# Side-chain substitutions in a minibinder against thioredoxin

The target was thioredoxin from Enterobacterales.

Target sequence: MNKIIELTDQNFEEQVLNSKSFFLVDFWAQWCNPCKILAPILEEISKEYSNKVIVGKLNIEENPNTAPVYSIRSIPTLLLFNNSEVLATKVGAVSKLELKEFLDENIN

Starting binder sequence: GEFFLTEEEYEEKFEEYEEKFEEIVKETGNEDAYLFLVPDNEGEHIELAFLKDGKLIPVKSFEELREELLKN

All structures and effects on binding were predicted computationally rather than measured.

## 1. G1S, V38A and I46L

In the starting binder, V38 on the first strand packed against target W31 and I75, while G1 and I46 made no stable contact. The variant's predicted grip on the target was looser, so the starting sequence remained the working design. A38 kept both neighbors and also reached target C32, but its single methyl group may have filled this hydrophobic site less completely than valine did.

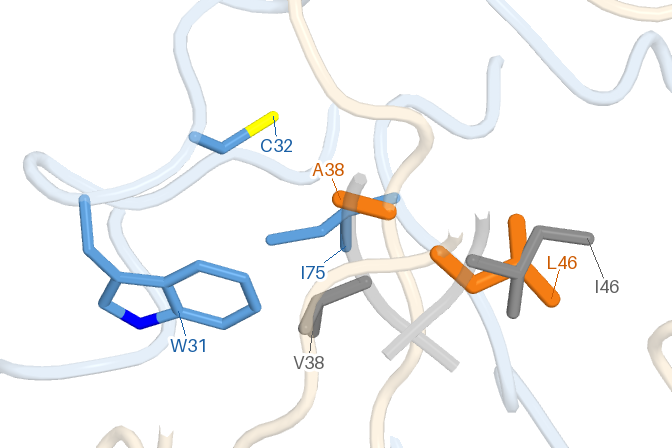
V38A and I46L with target W31, C32 and I75; old side chains are gray, new ones orange and target residues blue. Dashes in these pictures mark polar contacts in a single prediction; a bond that most other predictions lack is treated as absent in the text.

## 2. Y10N, F14A and F36R

On the binder's first helix, Y10 contacted target S74 and V91 and hydrogen-bonded to the I75 backbone, while F14 lay against target R73. Strand residue F36 covered target I60, A67 and I72. The variant showed greatly reduced predicted binding and could not be placed reliably. Removing three aromatic rings while bringing a charge to a nonpolar patch probably dismantled much of the interface.

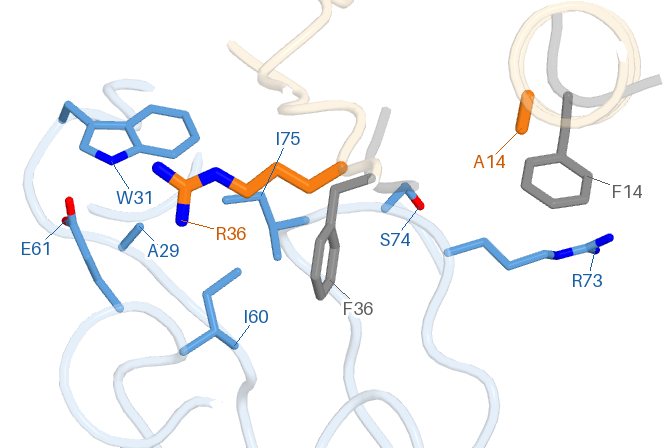
F36R and F14A, laid onto the earlier pose, with target W31, I60, R73 and I75.

## 3. V25A and L56V

Binder V25, in the first helix, had no steady target partner; L56, on the third strand, touched target W31, I60 and E61. The predicted effect on binding was strongly favorable, and this variant became the working design.

V56 retained target I60 and E61 but left W31. Elsewhere, binder E11 formed a salt bridge with target R73, and F14 gained target S74 and V91. A shorter side chain at position 56 may have let the binder settle differently, although V25A could also have shifted the helix.

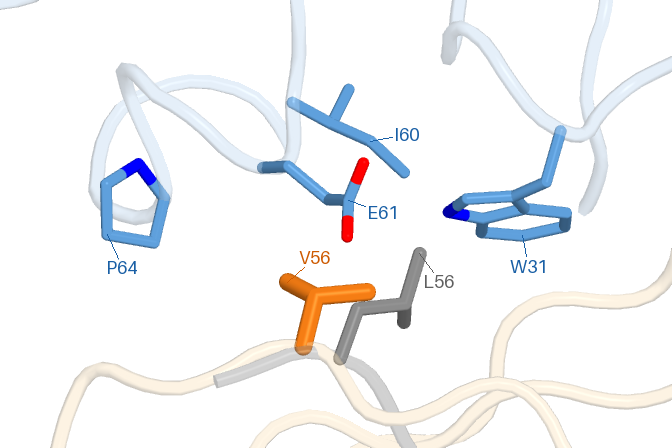
L56V with target W31, I60, E61 and P64.

## 4. F3Y and F14I

Binder F3, in the N-terminal loop, lacked stable contacts, whereas F14 spanned target R73, S74 and V91. The modelled grip was looser than that of the working design. Y3 found no partner, and I14 reached only target R73, suggesting that a branched aliphatic group covered this surface less well than a flat ring.

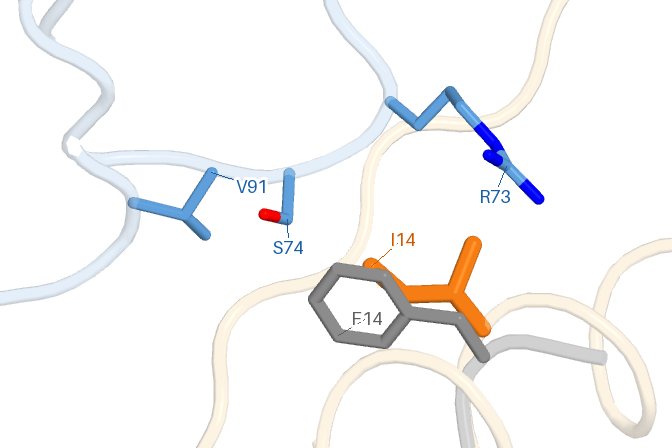
F14I with target R73, S74 and V91.

## 5. F3Y, V38A and L48M

Of these binder positions, only V38 engaged the target, at W31, C32, P34 and I75. The variant showed reduced binding in the prediction. A38 no longer reached target P34, M48 only grazed W31, and binder E11 lost its salt bridge. Underfilling at position 38 was again a plausible cause, though it was not isolated.

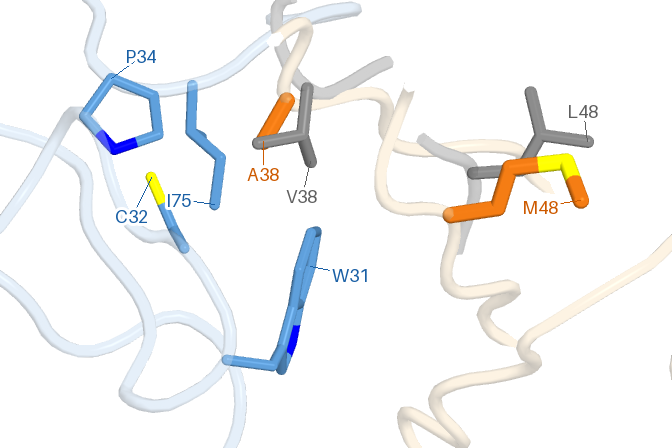
V38A and L48M with target W31, C32, P34 and I75.

## 6. V38A, E47A and V59A

Binder V38 sat among target W31, C32, P34 and I75; E47 and V59, on the second and third strands, made no lasting contact. The computed effect on binding was strongly detrimental. A47 touched target W31, but A38 lost P34 and I75, and binder F14 and F36 also lost contacts. Alanine favors strands less than valine does, so the sheet itself may have suffered too.

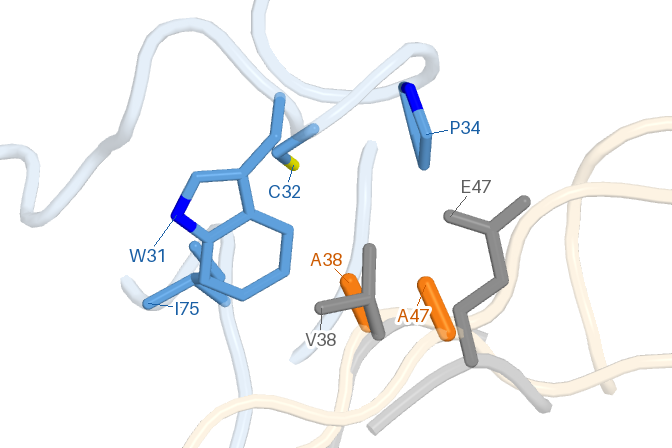
V38A and E47A with target W31, C32, P34 and I75.

## 7. E7V, E11Q and A49S

On the binder helix, E7 brushed target T89 and E11 paired with R73; on the second strand, A49 rested against target W31. The variant's predicted grip was far looser, with no dependable bound arrangement. Neutralizing an arginine partner and placing a hydroxyl against the tryptophan could both have contributed.

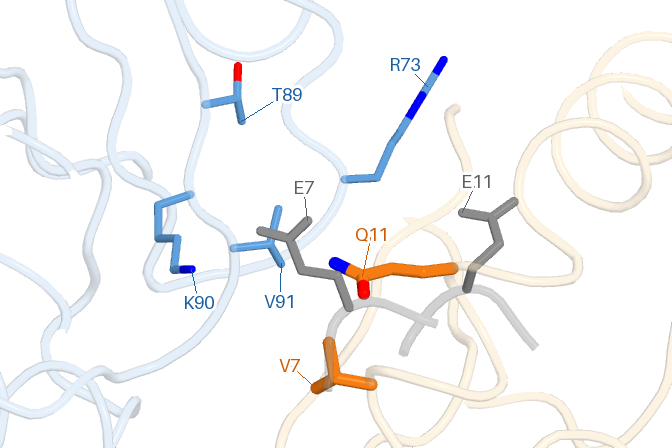
E11Q and E7V with target R73, T89, K90 and V91.

## 8. F3Y and E47A

Neither F3 nor E47 of the binder touched the target consistently. The variant showed greatly reduced computed binding. Y3 reached target I37, while binder V38 lost target P34, small changes that did not explain so large a decline. Both variants carrying E47A fared very poorly, which suggested an indirect role for the glutamate.

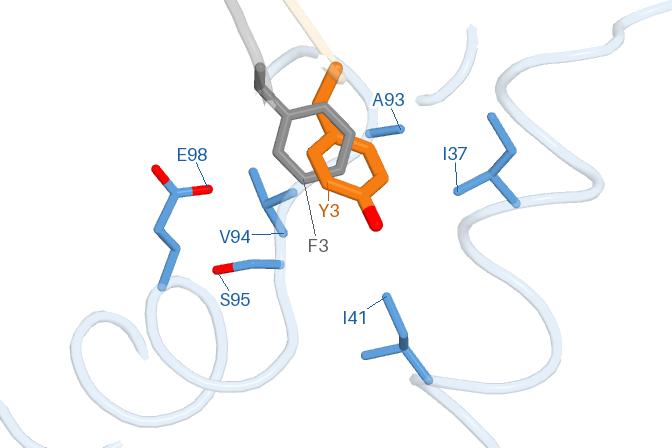
F3Y with target I37, I41, A93, V94, S95 and E98.

## 9. F3Y, E15D and N41D

Binder F3 was unengaged, helix residue E15 lightly touched target R73, and loop residue N41 skimmed target P34, I37 and A93. The predicted effect on binding was about neutral, and the working design was kept. D41 packed against target I37, and D15 formed a salt bridge with R73 as binder E11 lost its own. One ion pair apparently replaced another without net benefit.

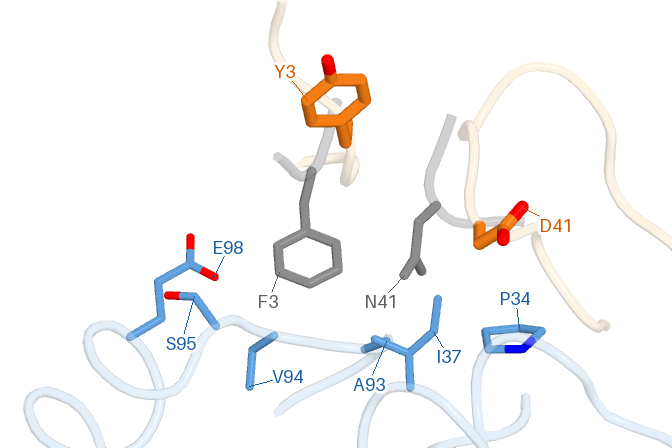
N41D and F3Y with target P34, I37, A93 and V94.

## 10. E18I, V38A and N41E

Binder helix residue E18 formed a salt bridge with target R73, V38 filled the site beside target W31, and N41 lay loosely near P34, I37 and A93. The modelled grip was looser than before. I18 still touched target R73 but could not pair with its charge, and the bridge from binder E11 also disappeared. A38 lost target P34, and E41 only brushed I37. Poorer charge pairing and thinner packing were both possible causes.

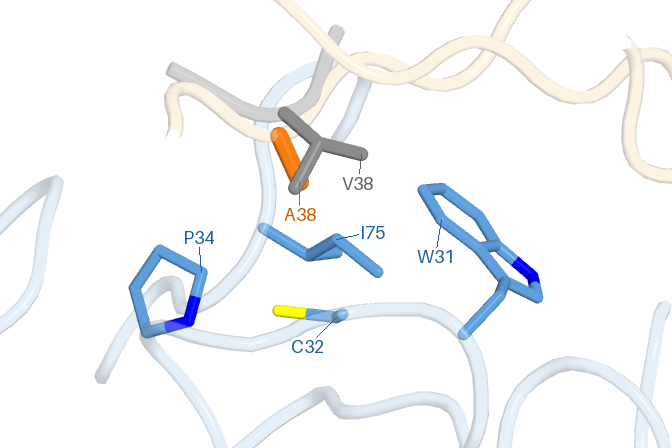
V38A with target W31, C32, P34 and I75.

## 11. P39F and V56I

Binder P39, on the first strand, made glancing contact with target P34, S74 and I75, while V56 met target I60 and E61. The variant showed sharply reduced predicted binding, and no reliable complex emerged. Both substitutions added bulk, perhaps more than the interface could accommodate, and replacing proline also removed a backbone restraint.

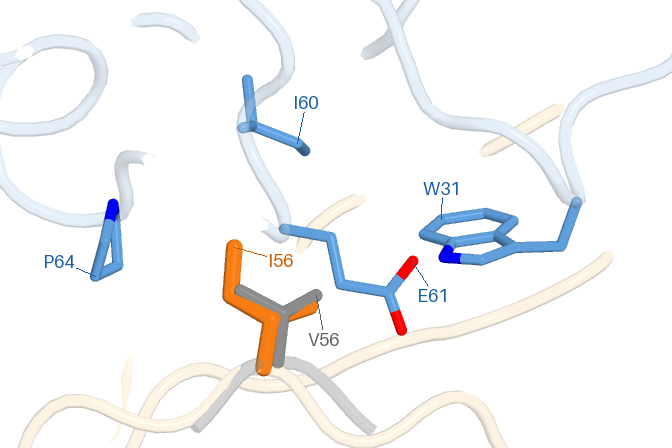
V56I with target W31, I60, E61 and P64.

## 12. E7S and F36V

Binder E7 scarcely reached target T89, whereas F36 lay across target I60, A67 and I72. The modelled effect on binding was severely detrimental, leaving the binder's position uncertain. Valine was probably too short to span that nonpolar patch, although a contribution from E7S could not be excluded.

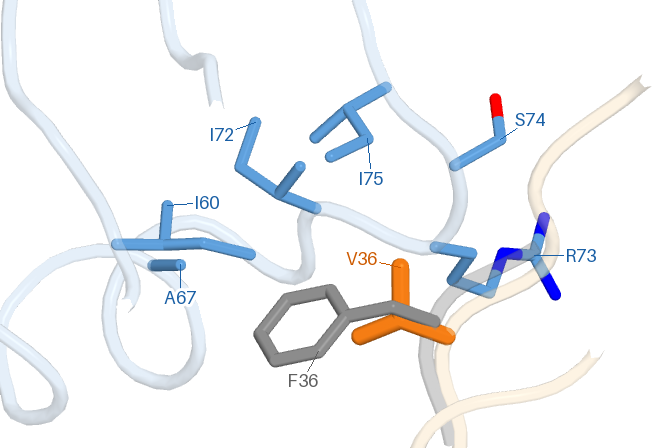
F36V with target I60, A67, I72 and I75.

## 13. F3Y and V38M

Binder F3 had no regular partner, and V38 nestled against target W31, C32, P34 and I75. The variant's computed grip was much looser. M38 kept only target W31 and I75, and binder F14 slipped off target S74 and V91. Taken with the alanine variants, this suggested that the site suited compact, branched valine better than a smaller or longer side chain.

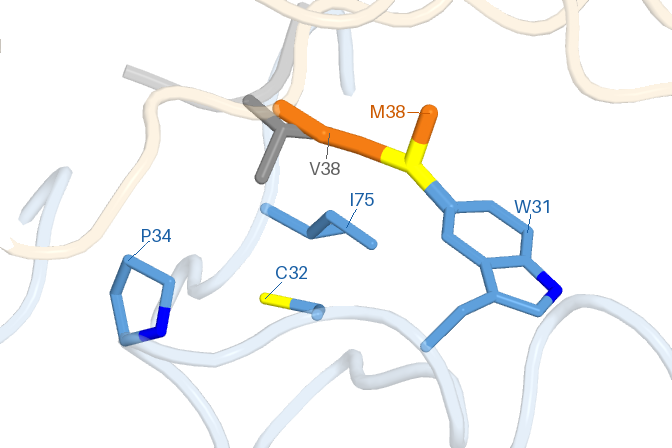
V38M with target W31, C32, P34 and I75.

## 14. F14K and A49L

Binder F14 covered target R73, S74 and V91, and A49 adjoined target W31. The variant showed much weaker predicted binding and had no trustworthy placement. Lysine would bring a positive charge close to the arginine, while leucine might crowd the tryptophan; either could account for the result.

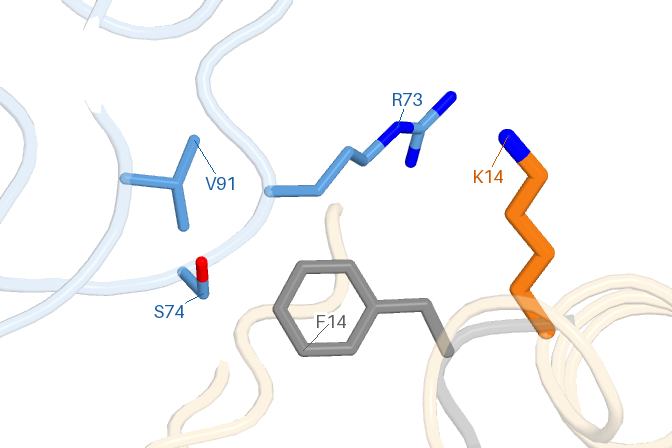
F14K with target R73, S74 and V91.

## 15. P39E and A49I

Binder P39 bordered target P34, S74 and I75, while A49 contacted target W31. The predicted effect on binding was strongly detrimental, and the bound orientation was unresolved. Possible reasons were a carboxylate in largely nonpolar surroundings and too much bulk beside the tryptophan.

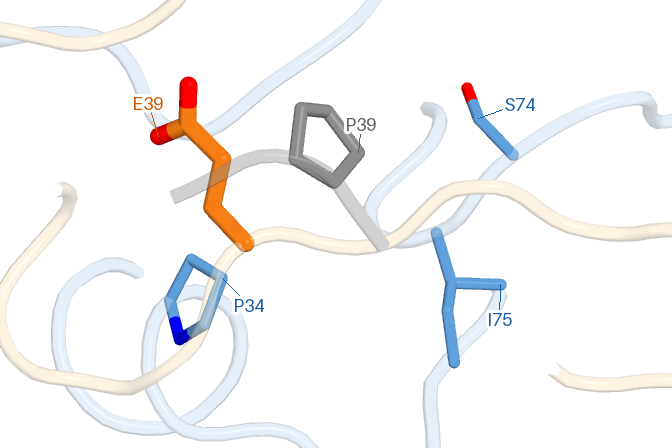
P39E, laid onto the earlier pose, with target P34, S74 and I75.

## 16. E2M, F3Y and N41P

Binder loop residues E2 and F3 made no stable contact, and N41 only grazed target P34, I37 and A93. The variant's predicted grip was tighter than before, and all three substitutions entered the working design.

M2 packed against target I37, A93, V94 and S95. Y3 contacted target G92 and A93 and hydrogen-bonded to the A93 backbone, while P41 rested on target P34. Methionine may have anchored the N-terminus on this largely nonpolar surface, and proline may have stiffened its own loop. F3Y had appeared in earlier variants that brought no gain, so any benefit from it probably depended on the accompanying substitutions.

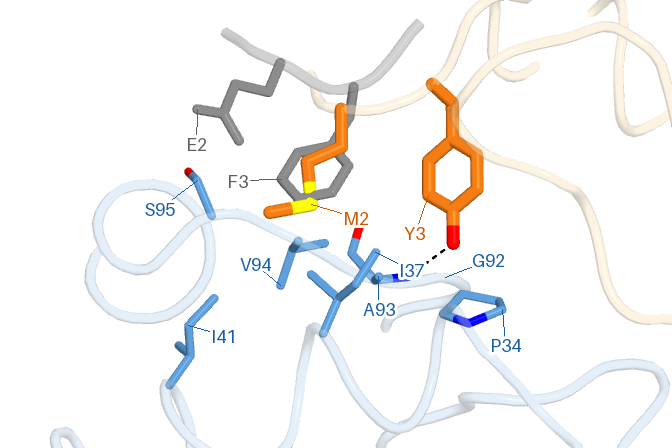
F3Y and E2M with target I37, G92, A93, V94 and S95.

## 17. F14I and V38A

In the new working design, F14 touched target R73 and S74, and V38 touched target W31, P34 and I75. The variant showed reduced modelled binding. I14 kept both partners, but A38 exchanged target P34 and I75 for C32, and binder Y3 lost its hydrogen bond. The smaller side chains may have altered how the whole binder was seated.

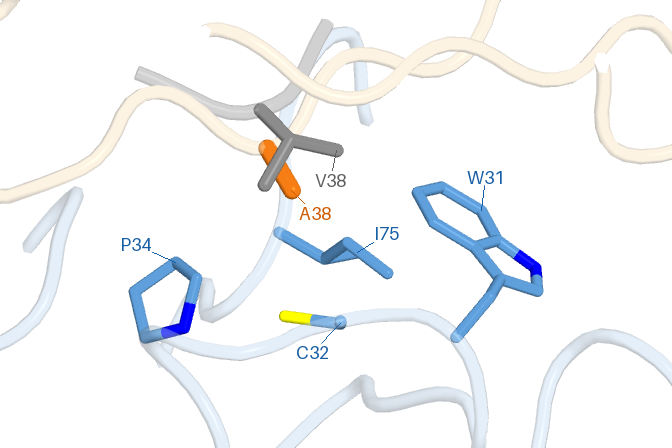
V38A with target W31, C32, P34 and I75.

## 18. V38A, H45S and I46L

Binder V38 contacted target W31, P34 and I75; loop residue H45 and strand residue I46 had no steady partners. The computed effect on binding was detrimental. A38 touched target W31, C32 and I75, but neither it nor binder P41 held P34, and the E11 salt bridge was lost. Every variant containing V38A had fallen behind, implicating that substitution even though it was never tested alone.

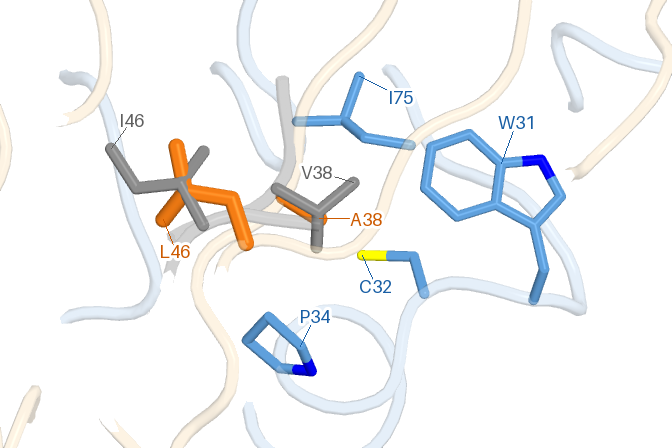
V38A and I46L with target W31, C32, P34 and I75.

## 19. F14I and H45S

Binder F14 lay against target R73 and S74, while H45 made no persistent contact. The variant's predicted grip was far looser. I14 retained only target R73, and binder F36 lost target I72, although binder Y10 gained a hydrogen bond to target S74. The result fitted a preference for phenylalanine at position 14, but the contacts did not explain its size.

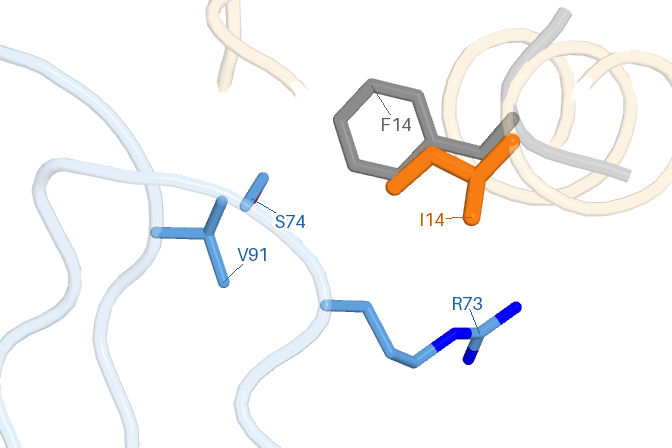
F14I with target R73, S74 and V91.

## Final design and target preferences

The best design was variant 16, which carried E2M, F3Y, V25A, N41P and L56V. Its interface was modelled with confidence, and its predicted binding was far better than that of the starting design.

Final binder sequence: GMYFLTEEEYEEKFEEYEEKFEEIAKETGNEDAYLFLVPDPEGEHIELAFLKDGKVIPVKSFEELREELLKN

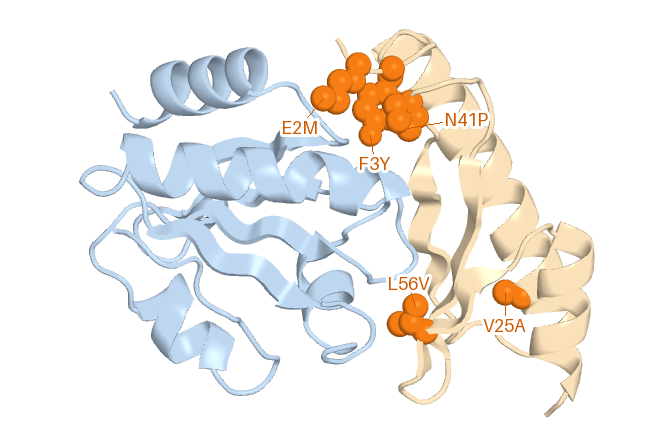
The final complex, with the target in pale blue, the binder in pale orange and side chains that differ from the start as orange spheres.

The predictions favored a binder that laid a strand along the target, with backbone hydrogen bonds from binder L37 to target R73 and I75 and a further bond from binder Y34 to the target I72 backbone. Nonpolar side chains of matched size surrounded this pairing: an aromatic ring at position 36 over target I60, A67 and I72, valine at 38 among W31, P34 and I75, alanine at 49 beside W31, and valine at 56 against I60 and E61.

On the binder helix, the favored arrangement was phenylalanine at 14 against target R73 and S74, flanked by acidic residues such as E11 and E18 to pair with the arginine. Methionine at 2, tyrosine at 3 and proline at 41 together extended the interface over target P34, I37 and G92 to S95.

The predictions disfavored variants that shrank or lengthened binder V38, removed the ring of F14 or F36, replaced P39, E47 or A49, or neutralized the acids facing target R73. Because substitutions always came in groups, these preferences remained inferences, best supported where they recurred, as at positions 14 and 38.